Reshaping a minibinder against a DUF2750 domain

The binder covers a surface of the Solirubrobacter DUF2750 domain-containing protein built from beta strands, their neighboring loops and parts of nearby helices. Aromatic and aliphatic side chains lie on the strands, amid many acidic ones. The binding effects described here are predictions from evaluating computer-modelled interfaces, so neither structures nor outcomes are measured.

Target sequence: MSTTEELQKRYDAWVDAVLAGGEIWIVGDDEHNTVFEDPEEDRDLNLLFSSRADAERHPEHGQVQAPPLPLADFPEVLDRVEARGEGLALWHGESWIVADPGPLAAELRERRGP

Starting binder, 80 residues: LEDVEFKEYRLKSSSPENPILYVSVLNRYFRVEVRRRGDDGLADVLLIAPGVSEEVAEVIRRRLSERYRIASFRVLLVPQ

Predicted structure:
């Protein structure tokens, strides 16, 4: 399996998990969500988990945010992330992938259904 | 291994002088702590992972040496 095919498989697994669970999980402390700097793209990456269990196991979690982001509101959140020029770090199981918010929002709107 | 993608991301809450990095090699992440010894540019690097082959660890060390003068490079194996 090529590197491109593996990355697509990981992206699709994250999306499938979110569609099944209906919730997106974020971690951080009382003041800040956990983010990573991507110096090659000169942007911040917002850390998003497909499950609470993955968020709870992440070594850099401060506190799992409650409530999670519901899928119904998530594409609009992604539009705002895109407007800020930020990216995403999608975390599922032991896999990690960097993604752009615009294409993800479009895919979720289509697959979420009316 | 010299053809593999190497990406590094700094945990934003960490100090730029002593960063916590997440490096991606072969689509796996590795947590790396860098500790500078002062202003001479020498750094101690600690790779923290549940497992890593000698080949992958060497890729990480080599690519980090492009940014840091590494005085020590250690691997700490941890449970998942």
């Amino acid at each position: 399996m090529s590197t491109t095919e593996e990355l697509q498989k990981r992206y699709d697994a994250w999306v499938d998990a979110v569609l099944a669970g209906g919730e997106i999980w974020i971690v951080g402390d009382d003041e800040h969500n956990t983010v990573f700097e991507d110096p090659e793209e000169d942007r911040d990456l917002n850390l998003l988990f497909s499950s609470r269990a993955d968020a709870e196991r992440h070594p850099e979690h401060g506190q799992v945010q409650a409530p999670p982001l519901p899928l119904a509101d998530f594409p609009e959140v992604l539009d705002r992330v895109e407007a800020r020029g930020e990216g995403l770090a999608l975390w599922h199981g032991e896999s990690w992938i960097v993604a752009d918010p615009g294409p993800l929002a479009a895919e979720l709107r289509e697959r979420r259904g009316p | 291994l010299e053809d593999v993608e190497f990406k590094e991301y700094r945990l934003k809450s960490s100090s730029p002088e002593n960063p916590i990095l997440y490096v991606s090699v072969l689509n796996r992440y590795f947590r790396v702590e860098v500790r500078r010894r002062g202003d001479d540019g020498l750094a101690d690097v600690l790779l923290i992972a549940p497992g890593v082959s000698e080949e992958v660890a060497e890729v990480i060390r080599r690519r980090l040496s492009e940014r840091y003068r590494i005085a020590s490079f250690r691997v700490l194996l941890v449970p998942q």

At the start, the binder's R10 and K12 form backbone hydrogen bonds with target E37 and V35, joining its first strand to a target strand. Binder Y9, L11, Y22 and Y29 cover the area around target F36, W91 and W96, while binder K7, R10, K12 and R31 form salt bridges with target E40, E37, D44 and E60, respectively. Each variant mutates the best binder so far, called the reference, and is compared with it.

Y22W+P50K+Q80N gives a predicted gain and becomes the reference. On the binder's second strand, tryptophan keeps the tyrosine's contacts with target F36, W91 and W96 and its hydrogen bond to E60, while trading target H58 for P59. In the binder's loops, N80 gives up the hydrogen bond to target E94, and K50 forms a salt bridge there that proline could not. The larger ring and the charge pair may both help, but their effects cannot be separated.

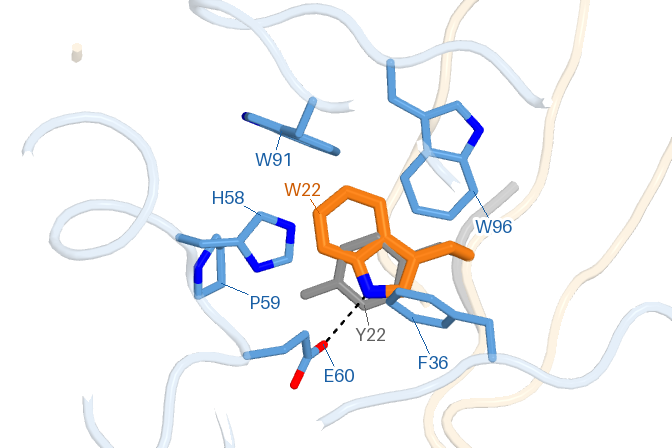
Y22W, with the old side chain in gray, the new one in orange, and target F36, E60, W91 and W96 in blue. Dashes in these pictures mark polar contacts in a single prediction; the discussion ignores those that don't recur across predictions.

For R10K+K12Q the predicted effect is negative, and the reference stays. Both positions keep their backbone hydrogen bonds, but binder K10 lacks the arginine's packing and salt bridge with target E37, and Q12, just past the first strand, offers target D44 a hydrogen bond in place of a salt bridge. Poorer charge pairing at either position could be responsible.

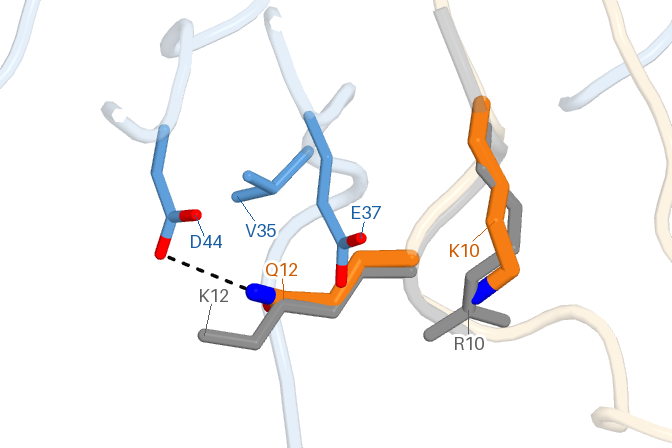
R10K and K12Q beside target V35, E37 and D44.

K12F+I20V+N27F brings a large predicted loss and is dropped. The variant cannot be placed reliably on the target, so only the old contacts offer clues. Phenylalanine cannot replace binder K12's salt bridge to target D44, and it also removes the polar side chain of loop residue N27, which sits by target L7 and R10. Binder I20 only grazes target E60.

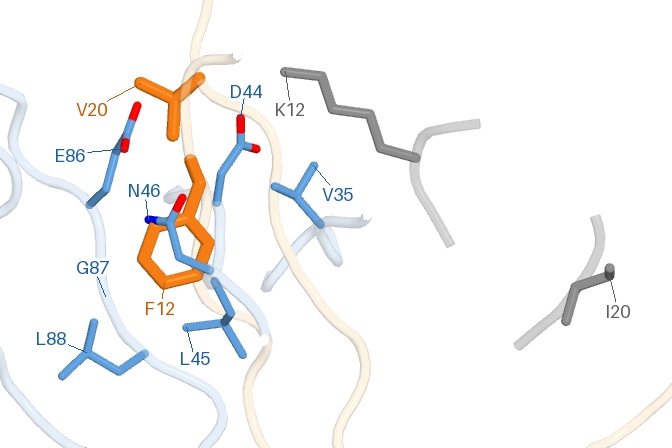
K12F and I20V laid onto the reference pose, with target V35, D44 and L45.

L11A+K50Y is set aside with a large predicted loss. In the reference, binder L11 rests against target F36 and E60, and K50 pairs with target E94. No dependable arrangement emerges for the variant, but alanine would leave less nonpolar bulk on the first strand and tyrosine would remove the charge pair.

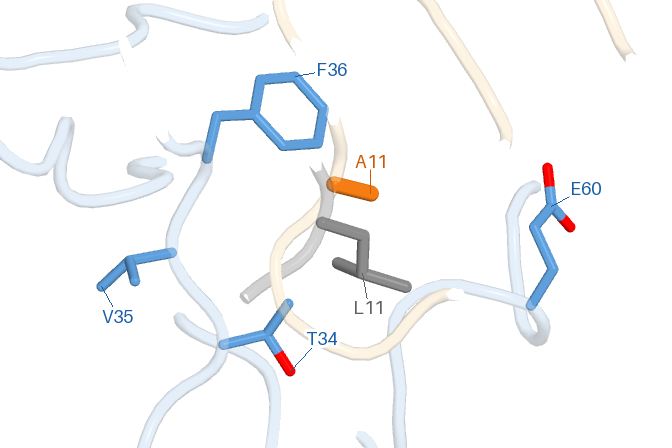
L11A near target T34, V35, F36 and E60.

R10I, on its own, produces a predicted gain and is carried forward. This first-strand position keeps its backbone hydrogen bond to target E37 while losing the salt bridge, so that charge pair appears dispensable. Binder L11 now meets target H61, I20 meets target E60, and W22 shifts its hydrogen bond from target E60 to H61. Isoleucine's beta-branched shape favors strands and may steady the backbone pairing. The result also casts suspicion on K12Q in the earlier R10K+K12Q variant.

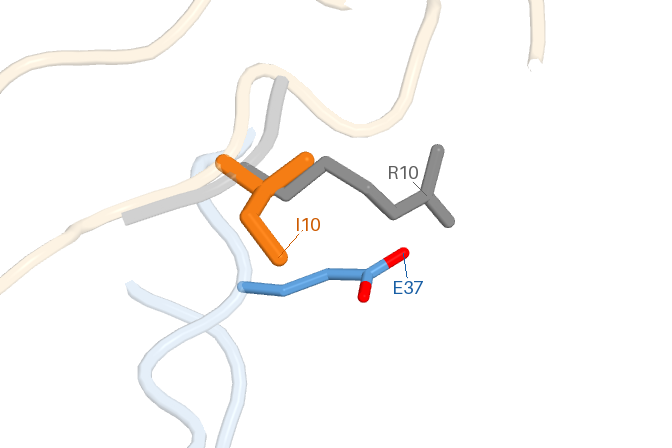
R10I opposite target E37.

With L11K+K12Q+N27D, the predicted effect is strongly negative and the reference is unchanged. The variant's placement is uncertain. It would put a charge where binder L11 lies against target F36 and H61, remove K12's salt bridge to target D44, and add an acid to the loop by target T3 and L7. Any of these could contribute.

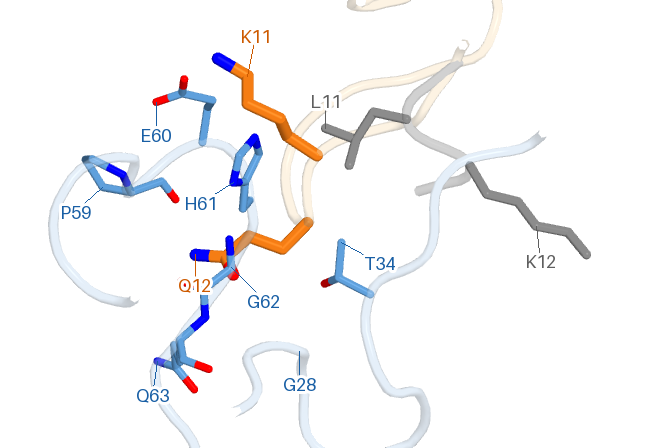
L11K and K12Q overlaid on the reference pose, with target T34, E60 and H61.

E8M+Y9T+K12N shows a large predicted loss and is not kept. Binder E8 is peripheral, but its strand neighbor Y9 spreads across target F36, D38, L45, W96 and V98. Threonine is probably too small to cover that patch, and asparagine lacks K12's charge for target D44. Without a trustworthy model of the complex, both remain inferences.

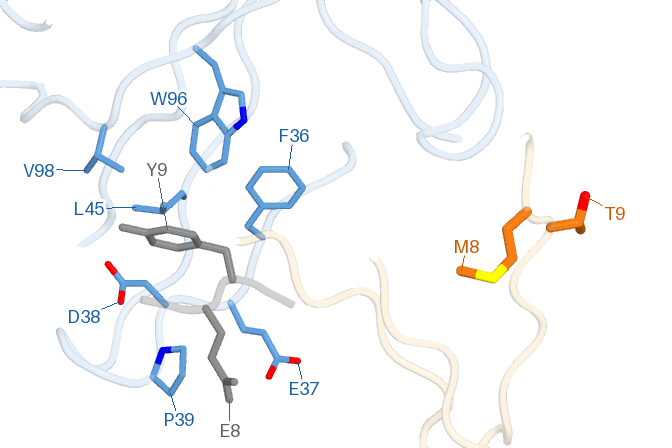
Y9T and E8M laid onto the reference pose, with target F36, E37, L45 and W96.

E8D+R31V also yields a large predicted loss and is discarded. Binder R31, on the third strand, lies along target E60 and forms a salt bridge with it, which a short, neutral valine cannot do. That seems a likelier cause than shortening E8, which only brushes target E37 and P39, although the variant has no reliable placement to confirm it.

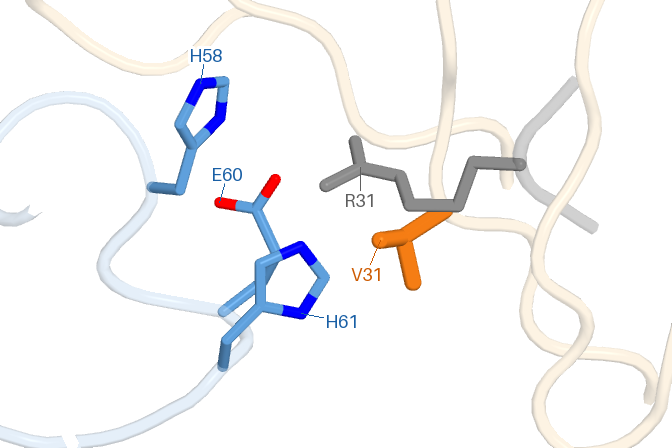
R31V near target H58, E60 and H61.

The predicted effect of L26G+Y29Q is positive, and both mutations join the reference. On the third strand, binder Q29 still lies against target W96, as tyrosine did, and adds a hydrogen bond to its backbone. In the adjoining loop, G26 lightly touches target T3 where leucine had no steady contact, and binder N27 moves from target T3 and L7 to E6. The new hydrogen bond, a more accommodating turn, or both may account for the gain.

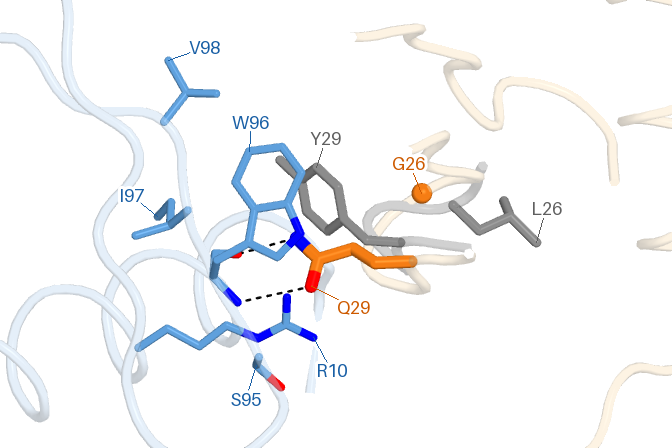
Y29Q and L26G with target R10, S95, W96 and I97.

K7Y+R67Q gives a large predicted loss, so the reference stands. Binder K7 on the first strand and R67 on the helix only skim target E40 and P39, respectively, and such light contacts do not explain why the variant lacks a convincing placement. Losing positive charge near an acidic surface is one possibility.

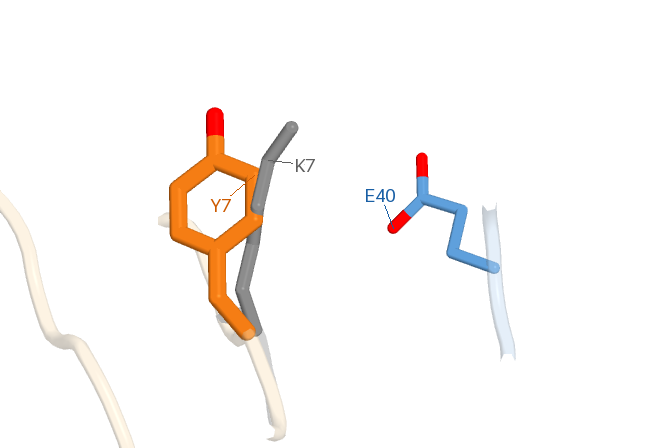
K7Y superimposed on the reference pose, beside target E40.

K7I+R31K has a strongly negative predicted effect and is dropped. Its new contacts cannot be read with confidence. Isoleucine removes the charge near target E40, while lysine keeps the charge at binder position 31 but lacks the broad guanidinium group that arginine presents to target E60. Either change could matter.

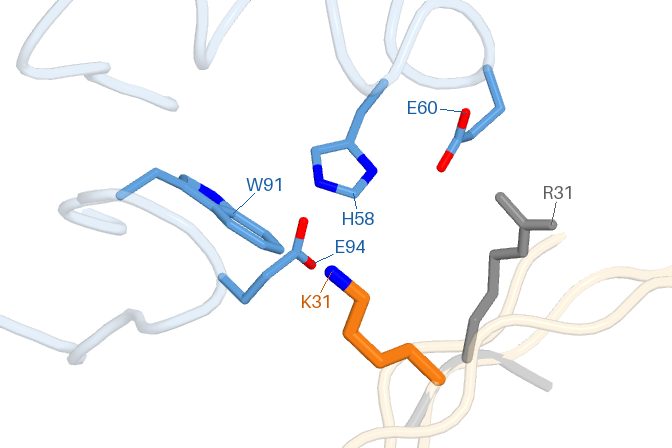
R31K with target H58, E60, W91 and E94.

A large predicted loss follows E8D+L11M+K50E, which is not kept. Binder D8 stays peripheral, and M11 adds target T34 and E60 to the leucine's contacts with F36 and H61. Binder E50, however, puts a negative charge beside target E94, where lysine made a salt bridge. Repulsion is a natural explanation, though methionine's wider contact does not prove it harmless.

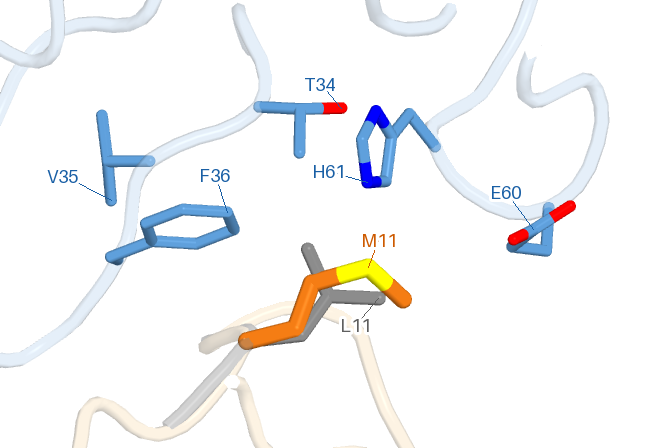
L11M among target T34, F36, E60 and H61.

S24L alone causes a large predicted loss and is set aside. This second-strand serine has no steady target contact, whereas leucine presses against target W96. Meanwhile binder L11 and W22 leave target H61 for E60, and W22 loses its hydrogen bond to H61. The added bulk may displace neighbors that already fit, so a new hydrophobic contact can come at a net cost.

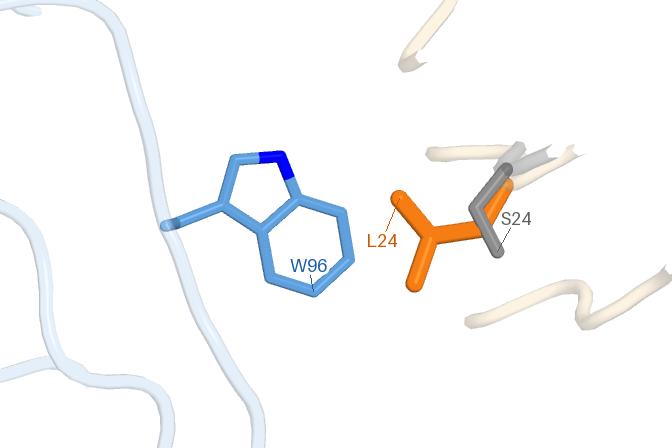
S24L beside target W96.

For K12H the predicted effect is strongly negative, and lysine stays. Histidine preserves the backbone hydrogen bond and packing with target V35, but loses contact with target E37 and D44, including the salt bridge. As a single mutation, this is the clearest evidence that binder position 12 benefits from a long, positive side chain; histidine is shorter and usually neutral.

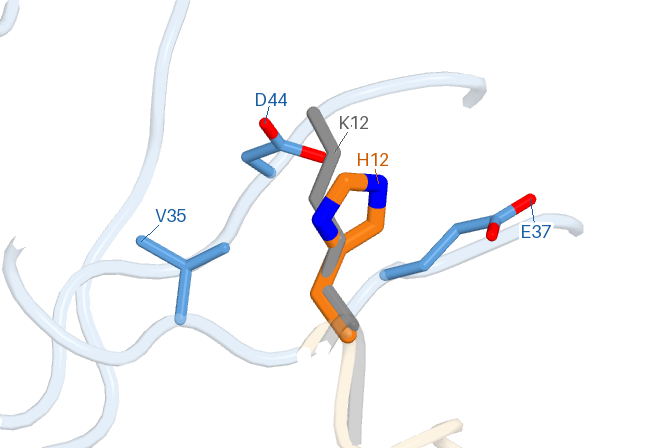
K12H next to target V35, E37 and D44.

K50R+R67L results in a large predicted loss and is discarded. Binder R50 retains the salt bridge to target E94 and adds packing, while L67 loses only a faint touch on target P39, so the local contacts explain little. Elsewhere, binder Y9 leaves target F36, and both L11's packing and W22's hydrogen bond move from target H61 to E60. The resemblance to S24L suggests an unfavorable shift in seating.

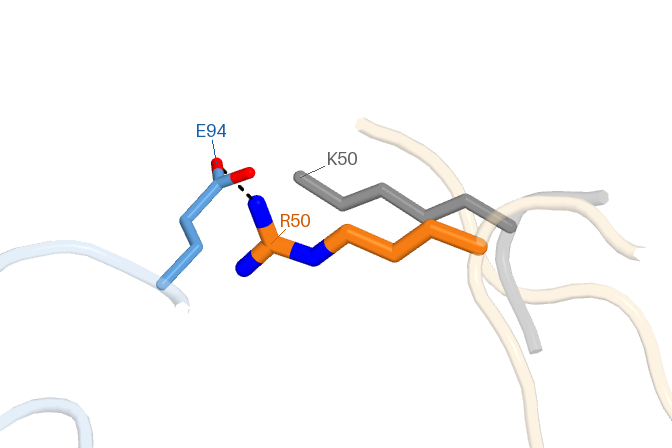
K50R beside target E94.

K7N+Y9V leaves the reference in place, with a large predicted loss. The complex is too uncertain to give new contacts. Valine, like threonine before it, probably cannot span the patch that binder Y9 covers around target L45, W96 and V98, but asparagine also removes the charge near target E40.

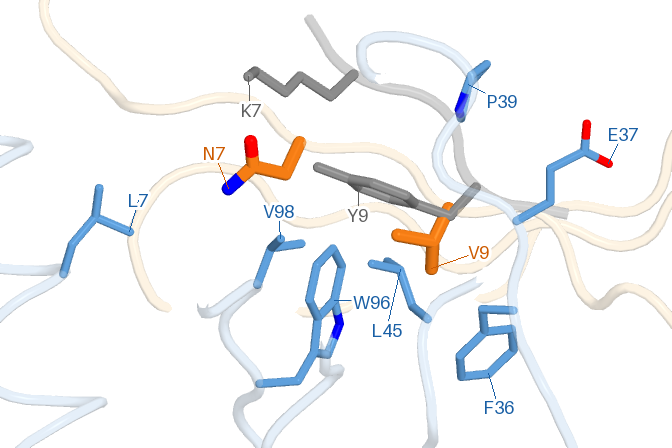
Y9V and K7N with target F36, P39, L45, W96 and V98.

K7R+N27E delivers a predicted gain and becomes the reference. Binder R7 keeps the positive charge and settles against target E40, which lysine hardly reached. In the loop, E27 retains the asparagine's contact with target E6 and the backbone hydrogen bond to target R10, and adds a hydrogen bond to target T3. Greater reach may help at either position.

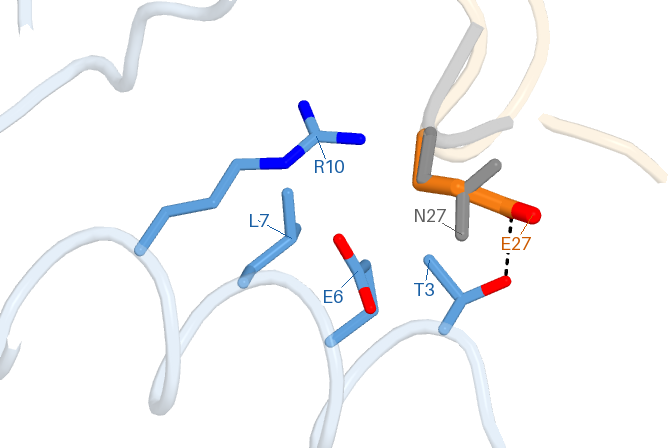
N27E with target T3, E6, L7 and R10.

The predicted effect of L11M+W22Q is strongly negative, and neither mutation is kept. Binder Q22 still touches target F36 and W96, but loses the tryptophan's contacts with H58, H61 and W91. Binder M11 trades target H61 for T34, and R31 loses its salt bridge to target E60. A new salt bridge from R7 to target E40 does not compensate, perhaps because the large ring organizes this part of the interface.

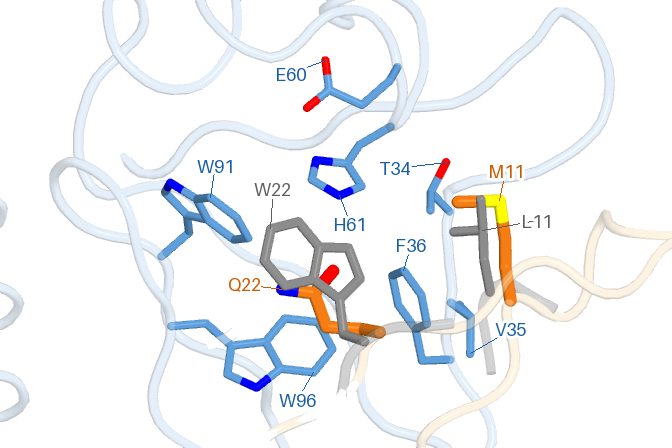
W22Q and L11M among target T34, F36, H61, W91 and W96.

L11T+G26P gives a large predicted loss and is dropped. No credible placement is found. Threonine offers less nonpolar surface to target F36 and H61 than leucine, and proline may restrict the binder loop near target T3 in a way glycine does not.

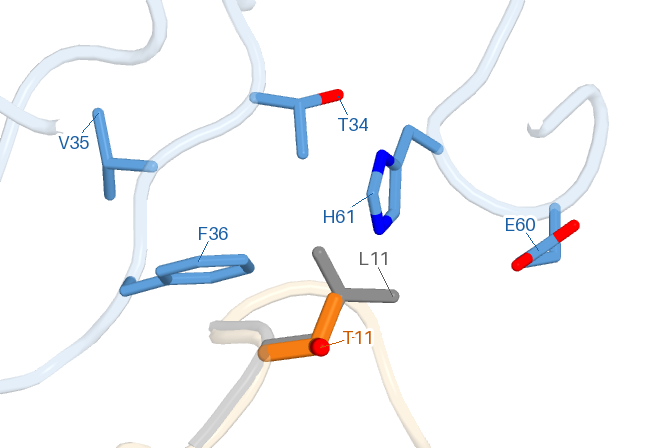
L11T near target T34, F36, E60 and H61.

The best design overall is the reference reached with K7R+N27E. It carries K7R+R10I+Y22W+L26G+N27E+Y29Q+P50K+Q80N, has a confidently modelled interface, and shows a large predicted gain over the start.

Final binder: LEDVEFREYILKSSSPENPILWVSVGERQFRVEVRRRGDDGLADVLLIAKGVSEEVAEVIRRRLSERYRIASFRVLLVPN

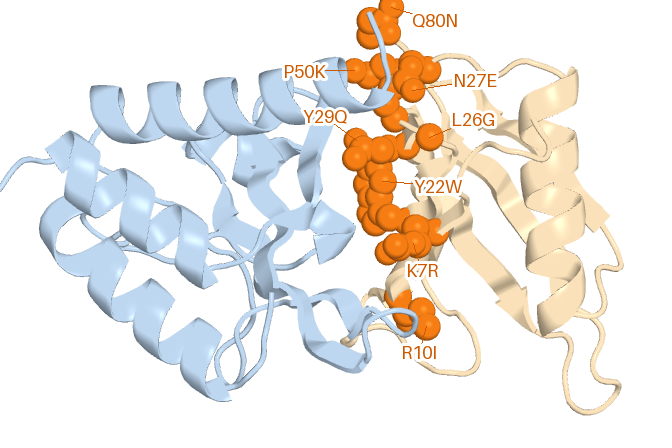
The final complex, with the target pale blue, the binder pale orange, and side chains that differ from the start as orange spheres.

Against this target, the predictions favor a binder that pairs its backbone with target V35 and E37 and covers the patch around target F36, W91 and W96. Binder Y9 and W22 supply large rings, L11 supplies aliphatic bulk, and isoleucine suits position 10 without a salt bridge. Around that core, they favor positive side chains facing target acids: K12 at D44, R31 at E60, K50 at E94 and R7 near E40. Polar E27 and Q29 on the binder add hydrogen bonds to target T3, R10 and the W96 backbone, beside a glycine at binder position 26.

The predictions disfavor a bulky leucine at binder position 24 and giving up lysine at 12. They also weigh against shrinking positions 9, 11 or 22, placing an acid at 50, and replacing R31 or R67, though those lessons rest on combined mutations. Added contact alone is a poor guide, and the favored design keeps its aromatic core seated, with binder L11 and W22 against target H61.